# Nanobody mutations at the strand surface of a HalOD1 domain

The nanobody covered a surface formed mainly by beta strands, with an adjoining loop and part of a helix, on a HalOD1 output domain-containing protein from an unclassified Halobaculum. All structures and outcomes reported here were predicted by a structural model and, though plausible, have not been verified by experiment.

Target sequence: MSFPTDDANRRTDESGDPTVVHRGFDWSDTDPIEAIVETLTAATGVSATEIDPLQYSVDYDALDRLVRSSTDRRVAVSFPHGDRVVTVTGAGDVYCAES

Starting nanobody: QVQLQESGGGLVQAGGSLRLSCAASERTLSDGTMGWFRQGPGKEREFAAAIIPKSGTAYYADSVKGRFTISRDNDKNTVYLQMNSLKPDDTAVYYCAANDQPIIGPAIPEHMMEYWGQGTQVTVSS

Backbone model:
Amino acid sequence: MSFPTDDANRRTDESGDPTVVHRGFDWSDTDPIEAIVETLTAATGVSATEIDPLQYSVDYDALDRLVRSSTDRRVAVSFPHGDRVVTVTGAGDVYCAES
Amino acid sequence: QVQLQESGGGLVQAGGSLRLSCAASERTLSDGTMGWFRQGPGKEREFAAAIIPKSGTAYYADSVKGRFTISRDNDKNTVYLQMNSLKPDDTAVYYCAANDQPIIGPAIPEHMMEYWGQGTQVTVSS
């Protein structure tokens, strides 16, 4: 079994679709809220302090419980935030797609 | 390979109803996600509704909430979209889509969906 690494958490989008930004994280090392902010910053080009509060778009406690579950890392949560759709997986993936 | 087959499209007057069906060729998606996207004339394809067939949990785009209902029949590997109070703006090609990953939330981007049907036309006349 290979271990996730911080290098994998910092990779650029690999999808080939220029409207989708993807970052990989390890939930044992990074809080999902921080991961979402980092990915939104990369996707939009604005600073973390200028991103609207995520709590207005999603119940972050419920999100945290769902994606940290080790029983099904395939689970994904998708929610709109501004003009994008954010998707977070139990495996550590965060996607920000233009809506 | 999962193949999706839509049916039930057609022409209907505003205020009317239609029911779309999407049959999957295999039961490979029981704990994944199935749903509907639509593409109106000159518009990009957009999310309409989705269901996680294992739990029956459903999600809707704001533009259809309260008017559309998604449901499933797991014995037939089929999902349905009941469309009521139809408006001319609902005119679109409706695509069934599926993925083997449970996706939770009110907005599913199309890049998350792996399997797609050929689409069925719904036309709502004024």

The nanobody's third complementarity-determining region (CDR3) supplied nearly all of the starting interface. Its P102 and I104 formed backbone-to-backbone hydrogen bonds with the target strand carrying A76 and S78, while D100 and Q101 bonded to target R74. Further along, A107 and P109 rested on target V85, and H111 and M112 covered target V20, T87 and Y95. D31, in CDR1, added a salt bridge to target R74.

Each variant was made from, and compared with, the best design at that point, called the baseline. All mutations were in the nanobody, and in CDR3 unless stated otherwise.

## I104->Y + P106->L + A107->N

The variant I104->Y + P106->L + A107->N scored far below the baseline and was discarded. In the starting design, I104 lay against target L66 and paired with the backbone of target A76 and S78. P106 grazed target S78 and P80, and A107 met target V85.

The variant could not be placed reliably on the target, so its contacts were unknown. A bulky tyrosine beside the helix or a polar asparagine against a valine may have disturbed the fit, but the three effects could not be separated.

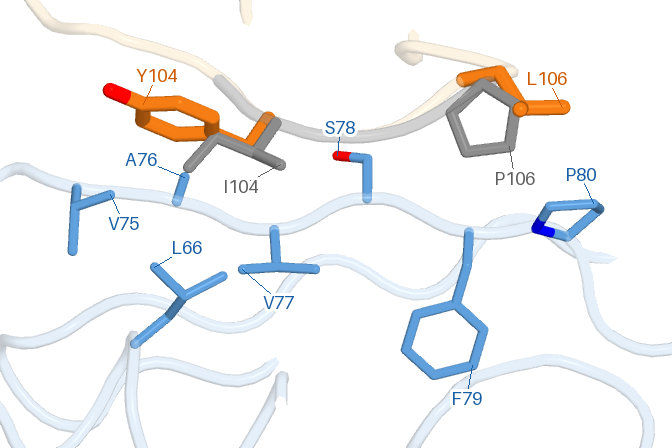
I104->Y and P106->L, laid onto the earlier design's pose near target L66, A76, S78 and P80, with old side chains in gray, new ones in orange and target residues in blue. Throughout, dashed lines are the polar contacts of just the one model drawn; the text counts only contacts that most of the models share.

## I103->W + I108->F

With I103->W + I108->F, the design scored far below the baseline, and neither mutation was kept. I103 had rested on target A76, while I108 made only glancing contact with target S78. No dependable pose emerged for the variant. Both mutations put aromatic rings opposite small target residues, where the added volume may have kept the two backbones from lying close together.

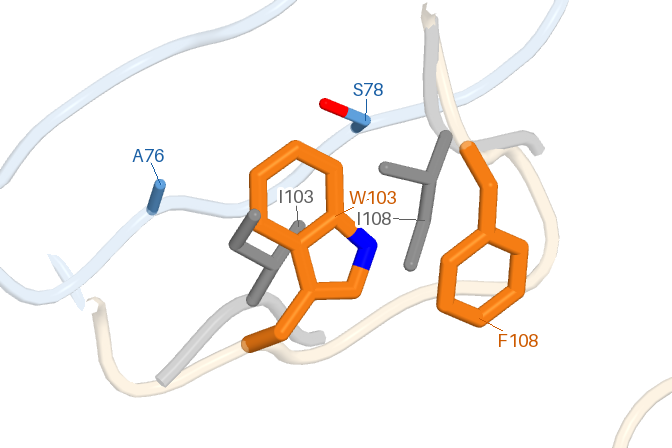
I103->W and I108->F beside target A76 and S78.

## A107->I

The single mutation A107->I scored above the baseline and was carried forward. Alanine had reached only target V85, whereas isoleucine kept that contact and extended to target F79 and P80. These residues offer a nonpolar patch that a methyl group can cover only in part. The gain probably came from burying more of it under a larger aliphatic side chain.

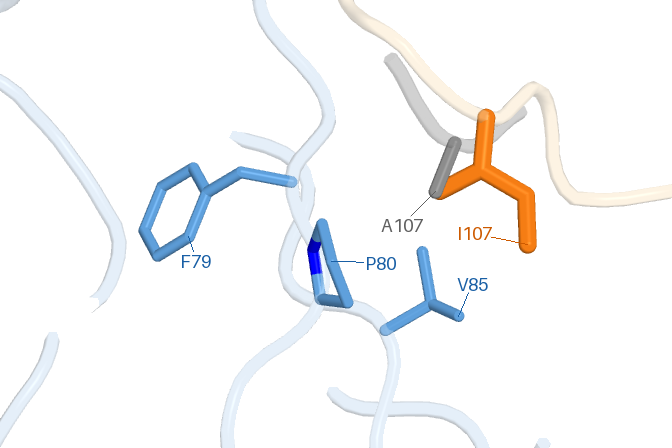
A107->I with target F79, P80 and V85.

## P106->V

P106->V scored below the baseline, which now included I107, so proline stayed. Proline had only brushed target S78, F79 and P80. Valine settled against target P80 and formed a backbone-to-backbone hydrogen bond with target S78.

The added contacts did not explain the decline. One possibility is that proline, whose ring restricts the backbone, held CDR3 in a useful shape that mattered more than closer contact.

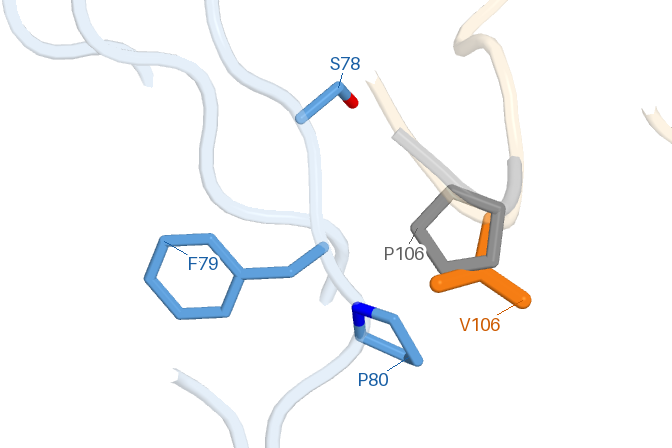
P106->V next to target S78, F79 and P80.

## D100->R

The charge reversal D100->R scored below the baseline and was not adopted at this step. Aspartate and arginine both made a backbone hydrogen bond to target R74, so the contacts gave no clear cause. Replacing a negative charge with a positive one near a target arginine may have carried an electrostatic cost.

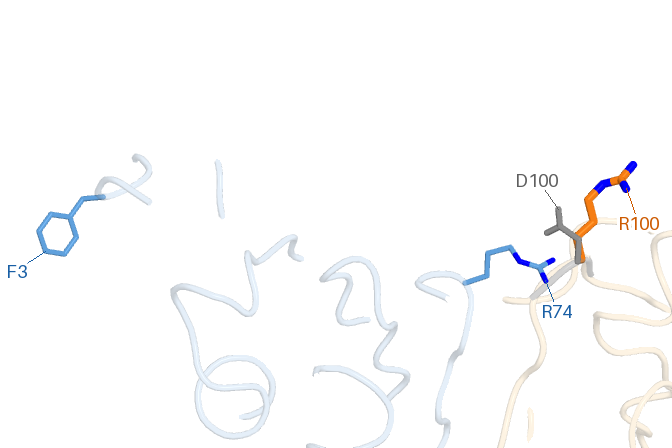
D100->R with target F3 and R74.

## D31->K + I103->N + P106->T

Combining D31->K in CDR1 with I103->N + P106->T gave a variant that scored far below the baseline and was dropped. In the baseline, D31 only skimmed target R74, I103 covered target A76, and P106 lay lightly along target S78 to P80.

The model found no convincing arrangement for the new complex. Lysine could have repelled target R74, asparagine removed a nonpolar partner for target A76, and threonine lacked the rigidity of proline. Any of these might have contributed.

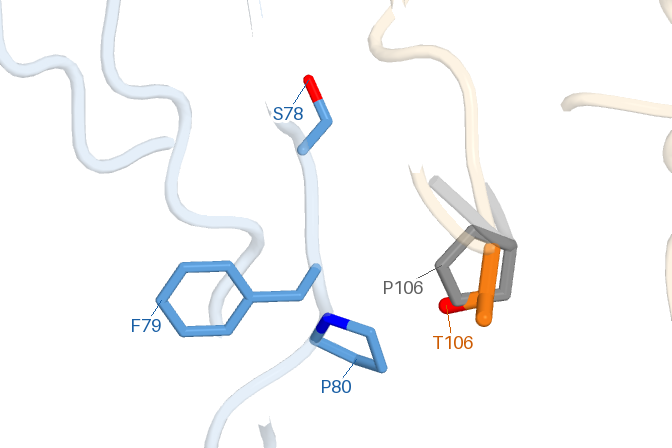
P106->T near target S78, F79 and P80.

## D100->R + Q101->M + E114->D

D100->R + Q101->M + E114->D scored above the baseline, and all three mutations were retained. Q101 had leaned on target R74 and hydrogen-bonded to its backbone. Methionine gave up that bond but spread across target R74, V75, A76 and T89. Position 100 kept its backbone bond to target R74, and position 114 had no stable target contact before or after. Nearby, I104 gained contact with target V75, while P102 lost contact with target R74.

Because D100->R alone had scored below the same baseline, the improvement depended on one or both of its companions. Methionine was the likelier contributor, since its flexible, nonpolar chain can adapt to a strand surface, but no variant isolated it.

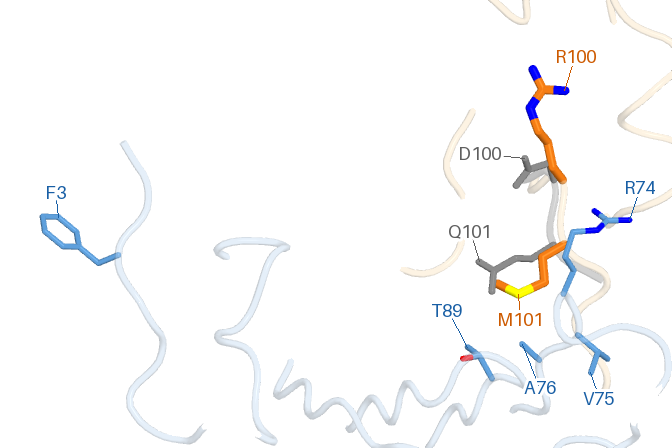
Q101->M and D100->R among target F3, R74, V75, A76 and T89.

## M101->T + G105->Y + M112->I

The set M101->T + G105->Y + M112->I scored far below the baseline, which remained unchanged. M101 had spanned target R74 to A76 and T89, M112 had covered target T87 and Y95, and G105 had just reached target S78.

The variant's pose was too uncertain to interpret. Threonine and isoleucine are shorter than methionine and branch near the backbone, so they may have lacked the necessary reach. Tyrosine may also have prevented a backbone conformation that glycine allowed.

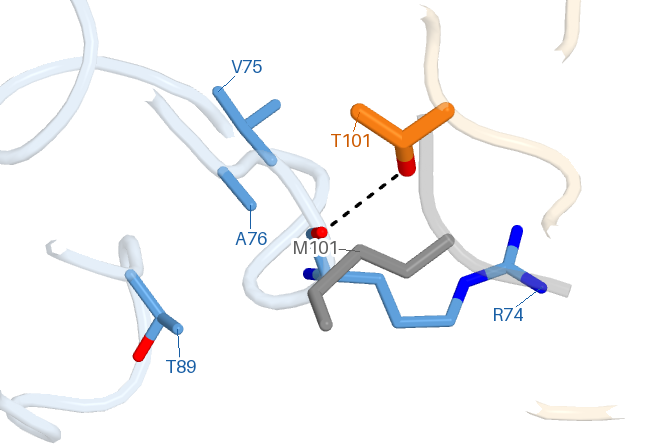
M101->T with target R74, V75, A76 and T89.

## D31->G + P102->I + I104->L + G105->F

A variant carrying D31->G in CDR1 and P102->I + I104->L + G105->F scored far below the baseline and was set aside. D31 and G105 had been marginal contacts of target R74 and S78, respectively. P102 and I104, however, had paired with the target backbone and met target V75, with I104 also reaching target L66.

No trustworthy pose was obtained. Altering both paired residues and the adjacent glycine may have disrupted the alignment with the target strand, even though the new CDR3 side chains were all hydrophobic.

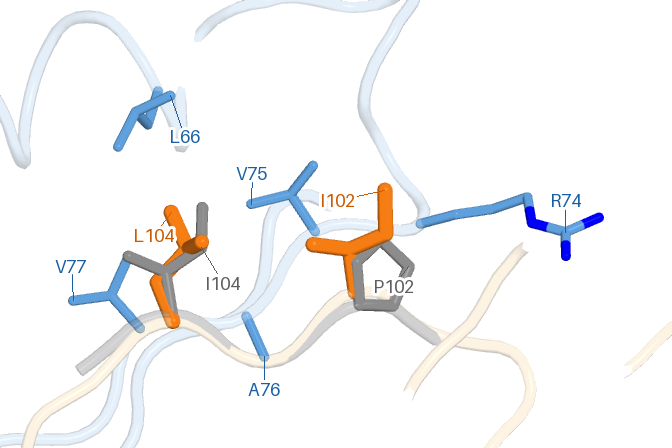
I104->L and P102->I facing target L66 and R74 to V77.

## I107->A + H111->N

After I107->A + H111->N, the design scored far below the baseline, and both mutations were rejected. Alanine made a backbone hydrogen bond to target S78 but lost the isoleucine's contacts with target P80 and V85. Asparagine still touched target V20 but no longer met target Y95, as histidine had. The unmutated I104 also lost its packing against target L66 and V75.

The smaller side chains thus appeared to loosen the interface beyond their own sites. This agreed with the earlier advantage of isoleucine over alanine at 107, although the share due to H111->N was unknown.

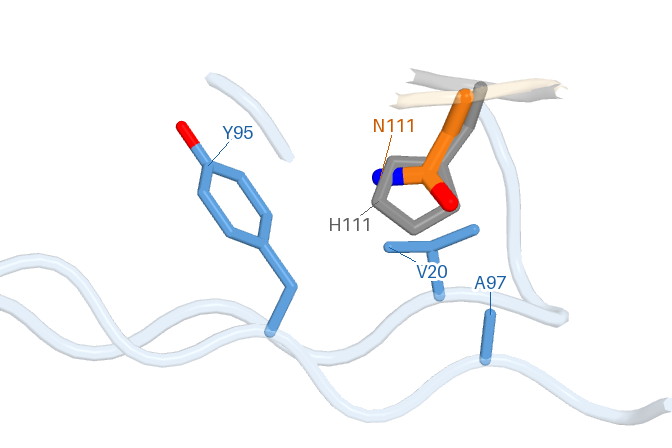
H111->N beside target V20, Y95 and A97.

## K54->S + P102->A

The pair K54->S + P102->A scored above the baseline and replaced it. Position 54, in CDR2, made no lasting target contact with either residue. At 102, alanine lost the proline's packing against target V75 but kept the backbone pairing with target A76 and extended it to target R74. Unlike proline, alanine has a backbone NH to donate, which offered a plausible explanation, although K54->S could also have contributed.

Other changes were mixed. I107 gained a backbone hydrogen bond to target S78, but M101 withdrew from target V75 and A76, and I104 from target V75. R100 also came close to the like charge of target R74.

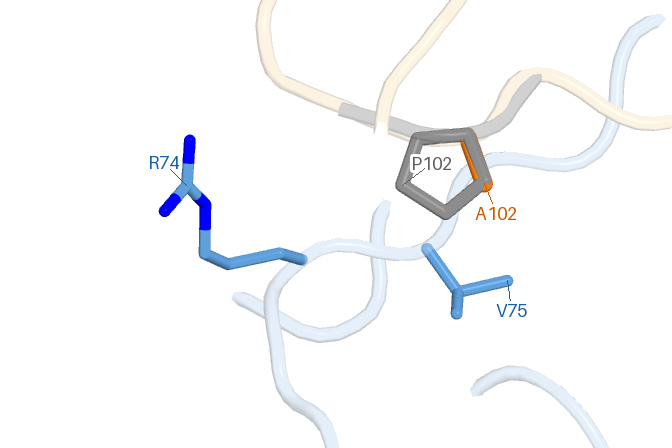
P102->A with target R74 and V75.

## I103->W + P109->M

I103->W + P109->M scored far below the baseline and went no further. Tryptophan preserved the isoleucine's contact with target A76, reached target S78 and T87, and hydrogen-bonded to that serine. Methionine sat on target V85 as proline had. M101 regained target A76, and R100 no longer crowded the charge of target R74.

These apparently favorable contacts did not account for the result. Strain from fitting tryptophan, or greater loop flexibility without proline, was possible. Both variants containing W103 had fared poorly, but each carried a second mutation.

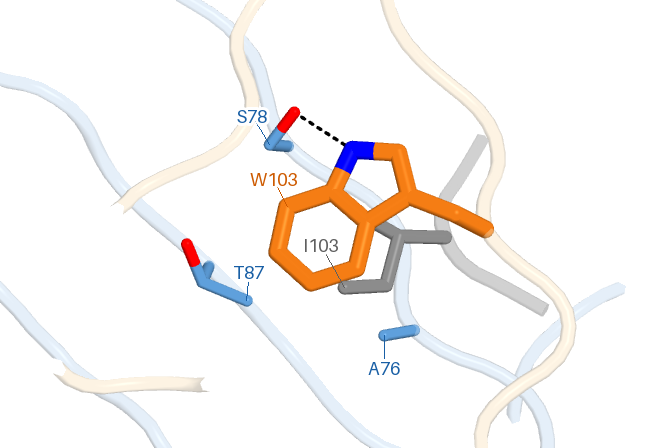
I103->W against target A76, S78 and T87.

## M101->F + I104->T + I107->Y + I108->L

Together, M101->F + I104->T + I107->Y + I108->L scored far below the baseline, and none was kept. The nanobody shifted on the target. Phenylalanine added target A76 to the methionine's contacts with target R74 and T89. Threonine retained target L66 and the backbone bond to target A76, and tyrosine stayed on target V85, but both positions lost their backbone bonds to target S78.

Position 108 also lost its faint contact with that serine, and P109 left target V85. The loosening of this stretch probably outweighed the added packing and the separation of R100 from the charge of target R74.

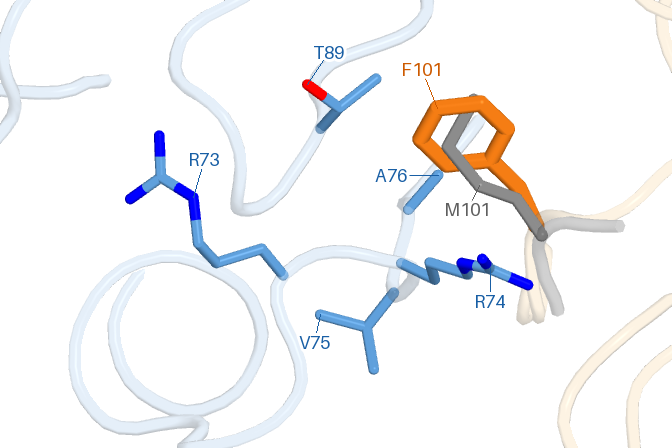
M101->F near target R73 to A76 and T89.

## A102->W + G105->Q + H111->I

The variant A102->W + G105->Q + H111->I scored far below the baseline and was discarded. A102 had paired with the backbone of target R74 and A76, G105 had grazed target S78, and H111 had lain against target V20 and Y95. Without a reliable pose, the new contacts could not be assigned. Tryptophan may have been too large beside the paired backbones, though losing the glycine or the histidine ring could equally have mattered.

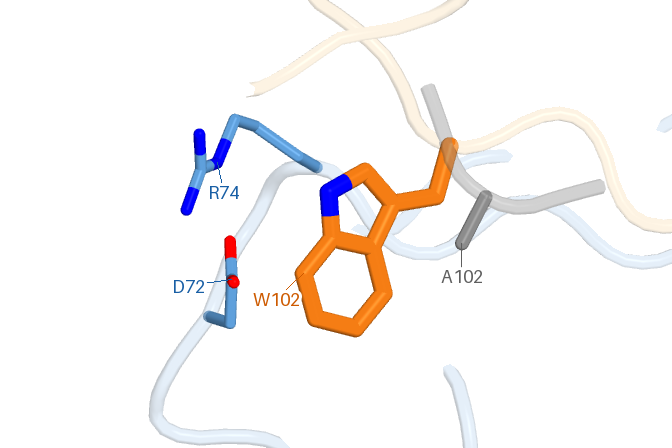
A102->W with target D72 and R74.

## I52->L + N99->T + A102->L + E110->R

With I52->L + N99->T + A102->L + E110->R, the design scored above the baseline, and all four mutations were carried forward. Leucine at 102 kept the alanine's backbone bonds to target R74 and A76 while adding packing against target R74 and V75. E110 had lacked a steady partner, whereas arginine formed a salt bridge with target D17, in a loop. Positions 52, in CDR2, and 99 had no persistent target contact in either form.

In addition, D31 gained a backbone hydrogen bond to target R74, I107 reached target F79, and the close approach of charges between R100 and target R74 disappeared. The leucine packing and the new charge pair were plausible sources of the gain, but neither was tested alone.

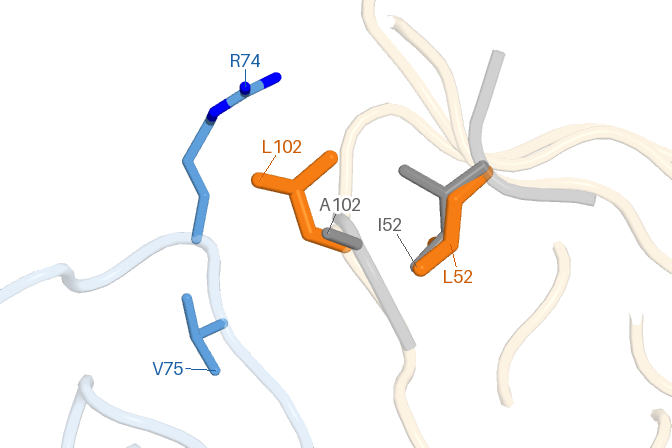
A102->L and I52->L, shown with target R74 and V75.

## I107->F

I107->F scored below the baseline, so isoleucine was retained. Phenylalanine kept contact with target V85 but exchanged target F79 for P80, and the salt bridge between R110 and target D17 was lost. The rigid ring may have displaced the neighboring part of CDR3. Taken with the alanine comparison, this suggested that the patch suited an aliphatic side chain of intermediate size.

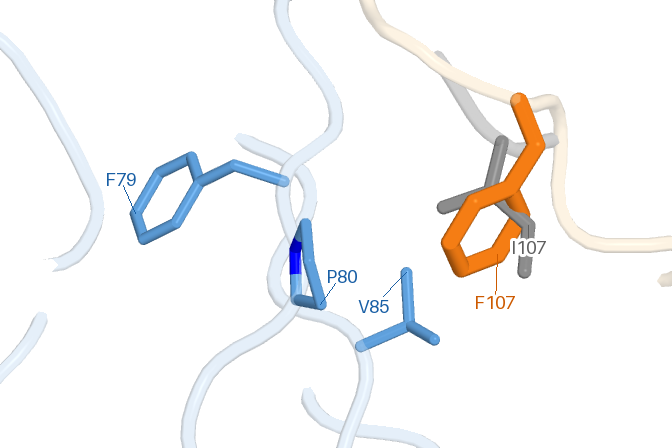
I107->F beside target F79, P80 and V85.

## P106->L

On its own, P106->L scored below the baseline and was not kept. Where proline had lightly touched target S78 and P80, leucine paired with the backbone of the former and pressed against the latter. Valine had produced the same contacts and also a decline, which strengthened the inference that proline served mainly to shape the loop.

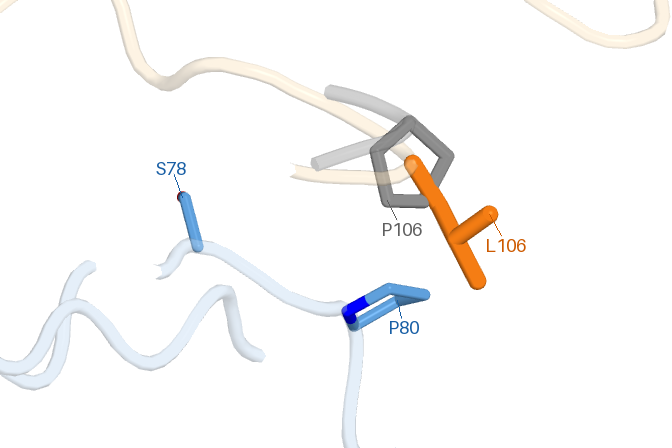
P106->L with target S78 and P80.

## The resulting design and the target's preferences

The best design carried I52->L + K54->S + N99->T + D100->R + Q101->M + P102->L + A107->I + E110->R + E114->D. It scored far above the starting nanobody, and its interface was predicted with confidence.

Final nanobody: QVQLQESGGGLVQAGGSLRLSCAASERTLSDGTMGWFRQGPGKEREFAAAILPSSGTAYYADSVKGRFTISRDNDKNTVYLQMNSLKPDDTAVYYCAATRMLIIGPIIPRHMMDYWGQGTQVTVSS

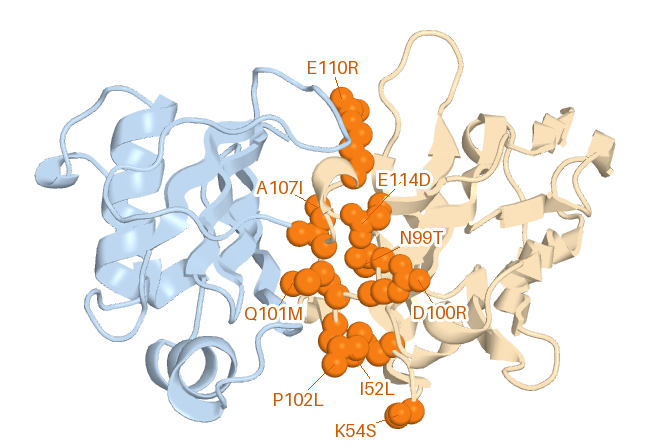
The whole final complex, with the target in pale blue, the nanobody in pale orange and side chains that differ from the start as orange spheres.

The predictions favored a CDR3 that paired its backbone, through positions 102 and 104, with target R74, A76 and S78. Medium-sized nonpolar side chains surrounded this pairing: M101 on target R74 and T89, L102 on target R74 and V75, I104 on target L66, and I107 on target F79 and V85. Isoleucine at 107 had the most direct support, having scored above both alanine and phenylalanine in single mutations. The favored interface continued with P109 on target V85, the H111 ring and flexible M112 around target Y95, and a positive residue at 110 opposite target D17.

The predictions argued against replacing P106, even where a substitute added contacts. They also disfavored combinations that placed large aromatic residues at 101 to 105, removed G105, or put smaller or branched side chains at 111 and 112, although those effects were never isolated. Overall, the model favored adding nonpolar coverage only where the loop's shape and its pairing with the target strand appeared to be preserved.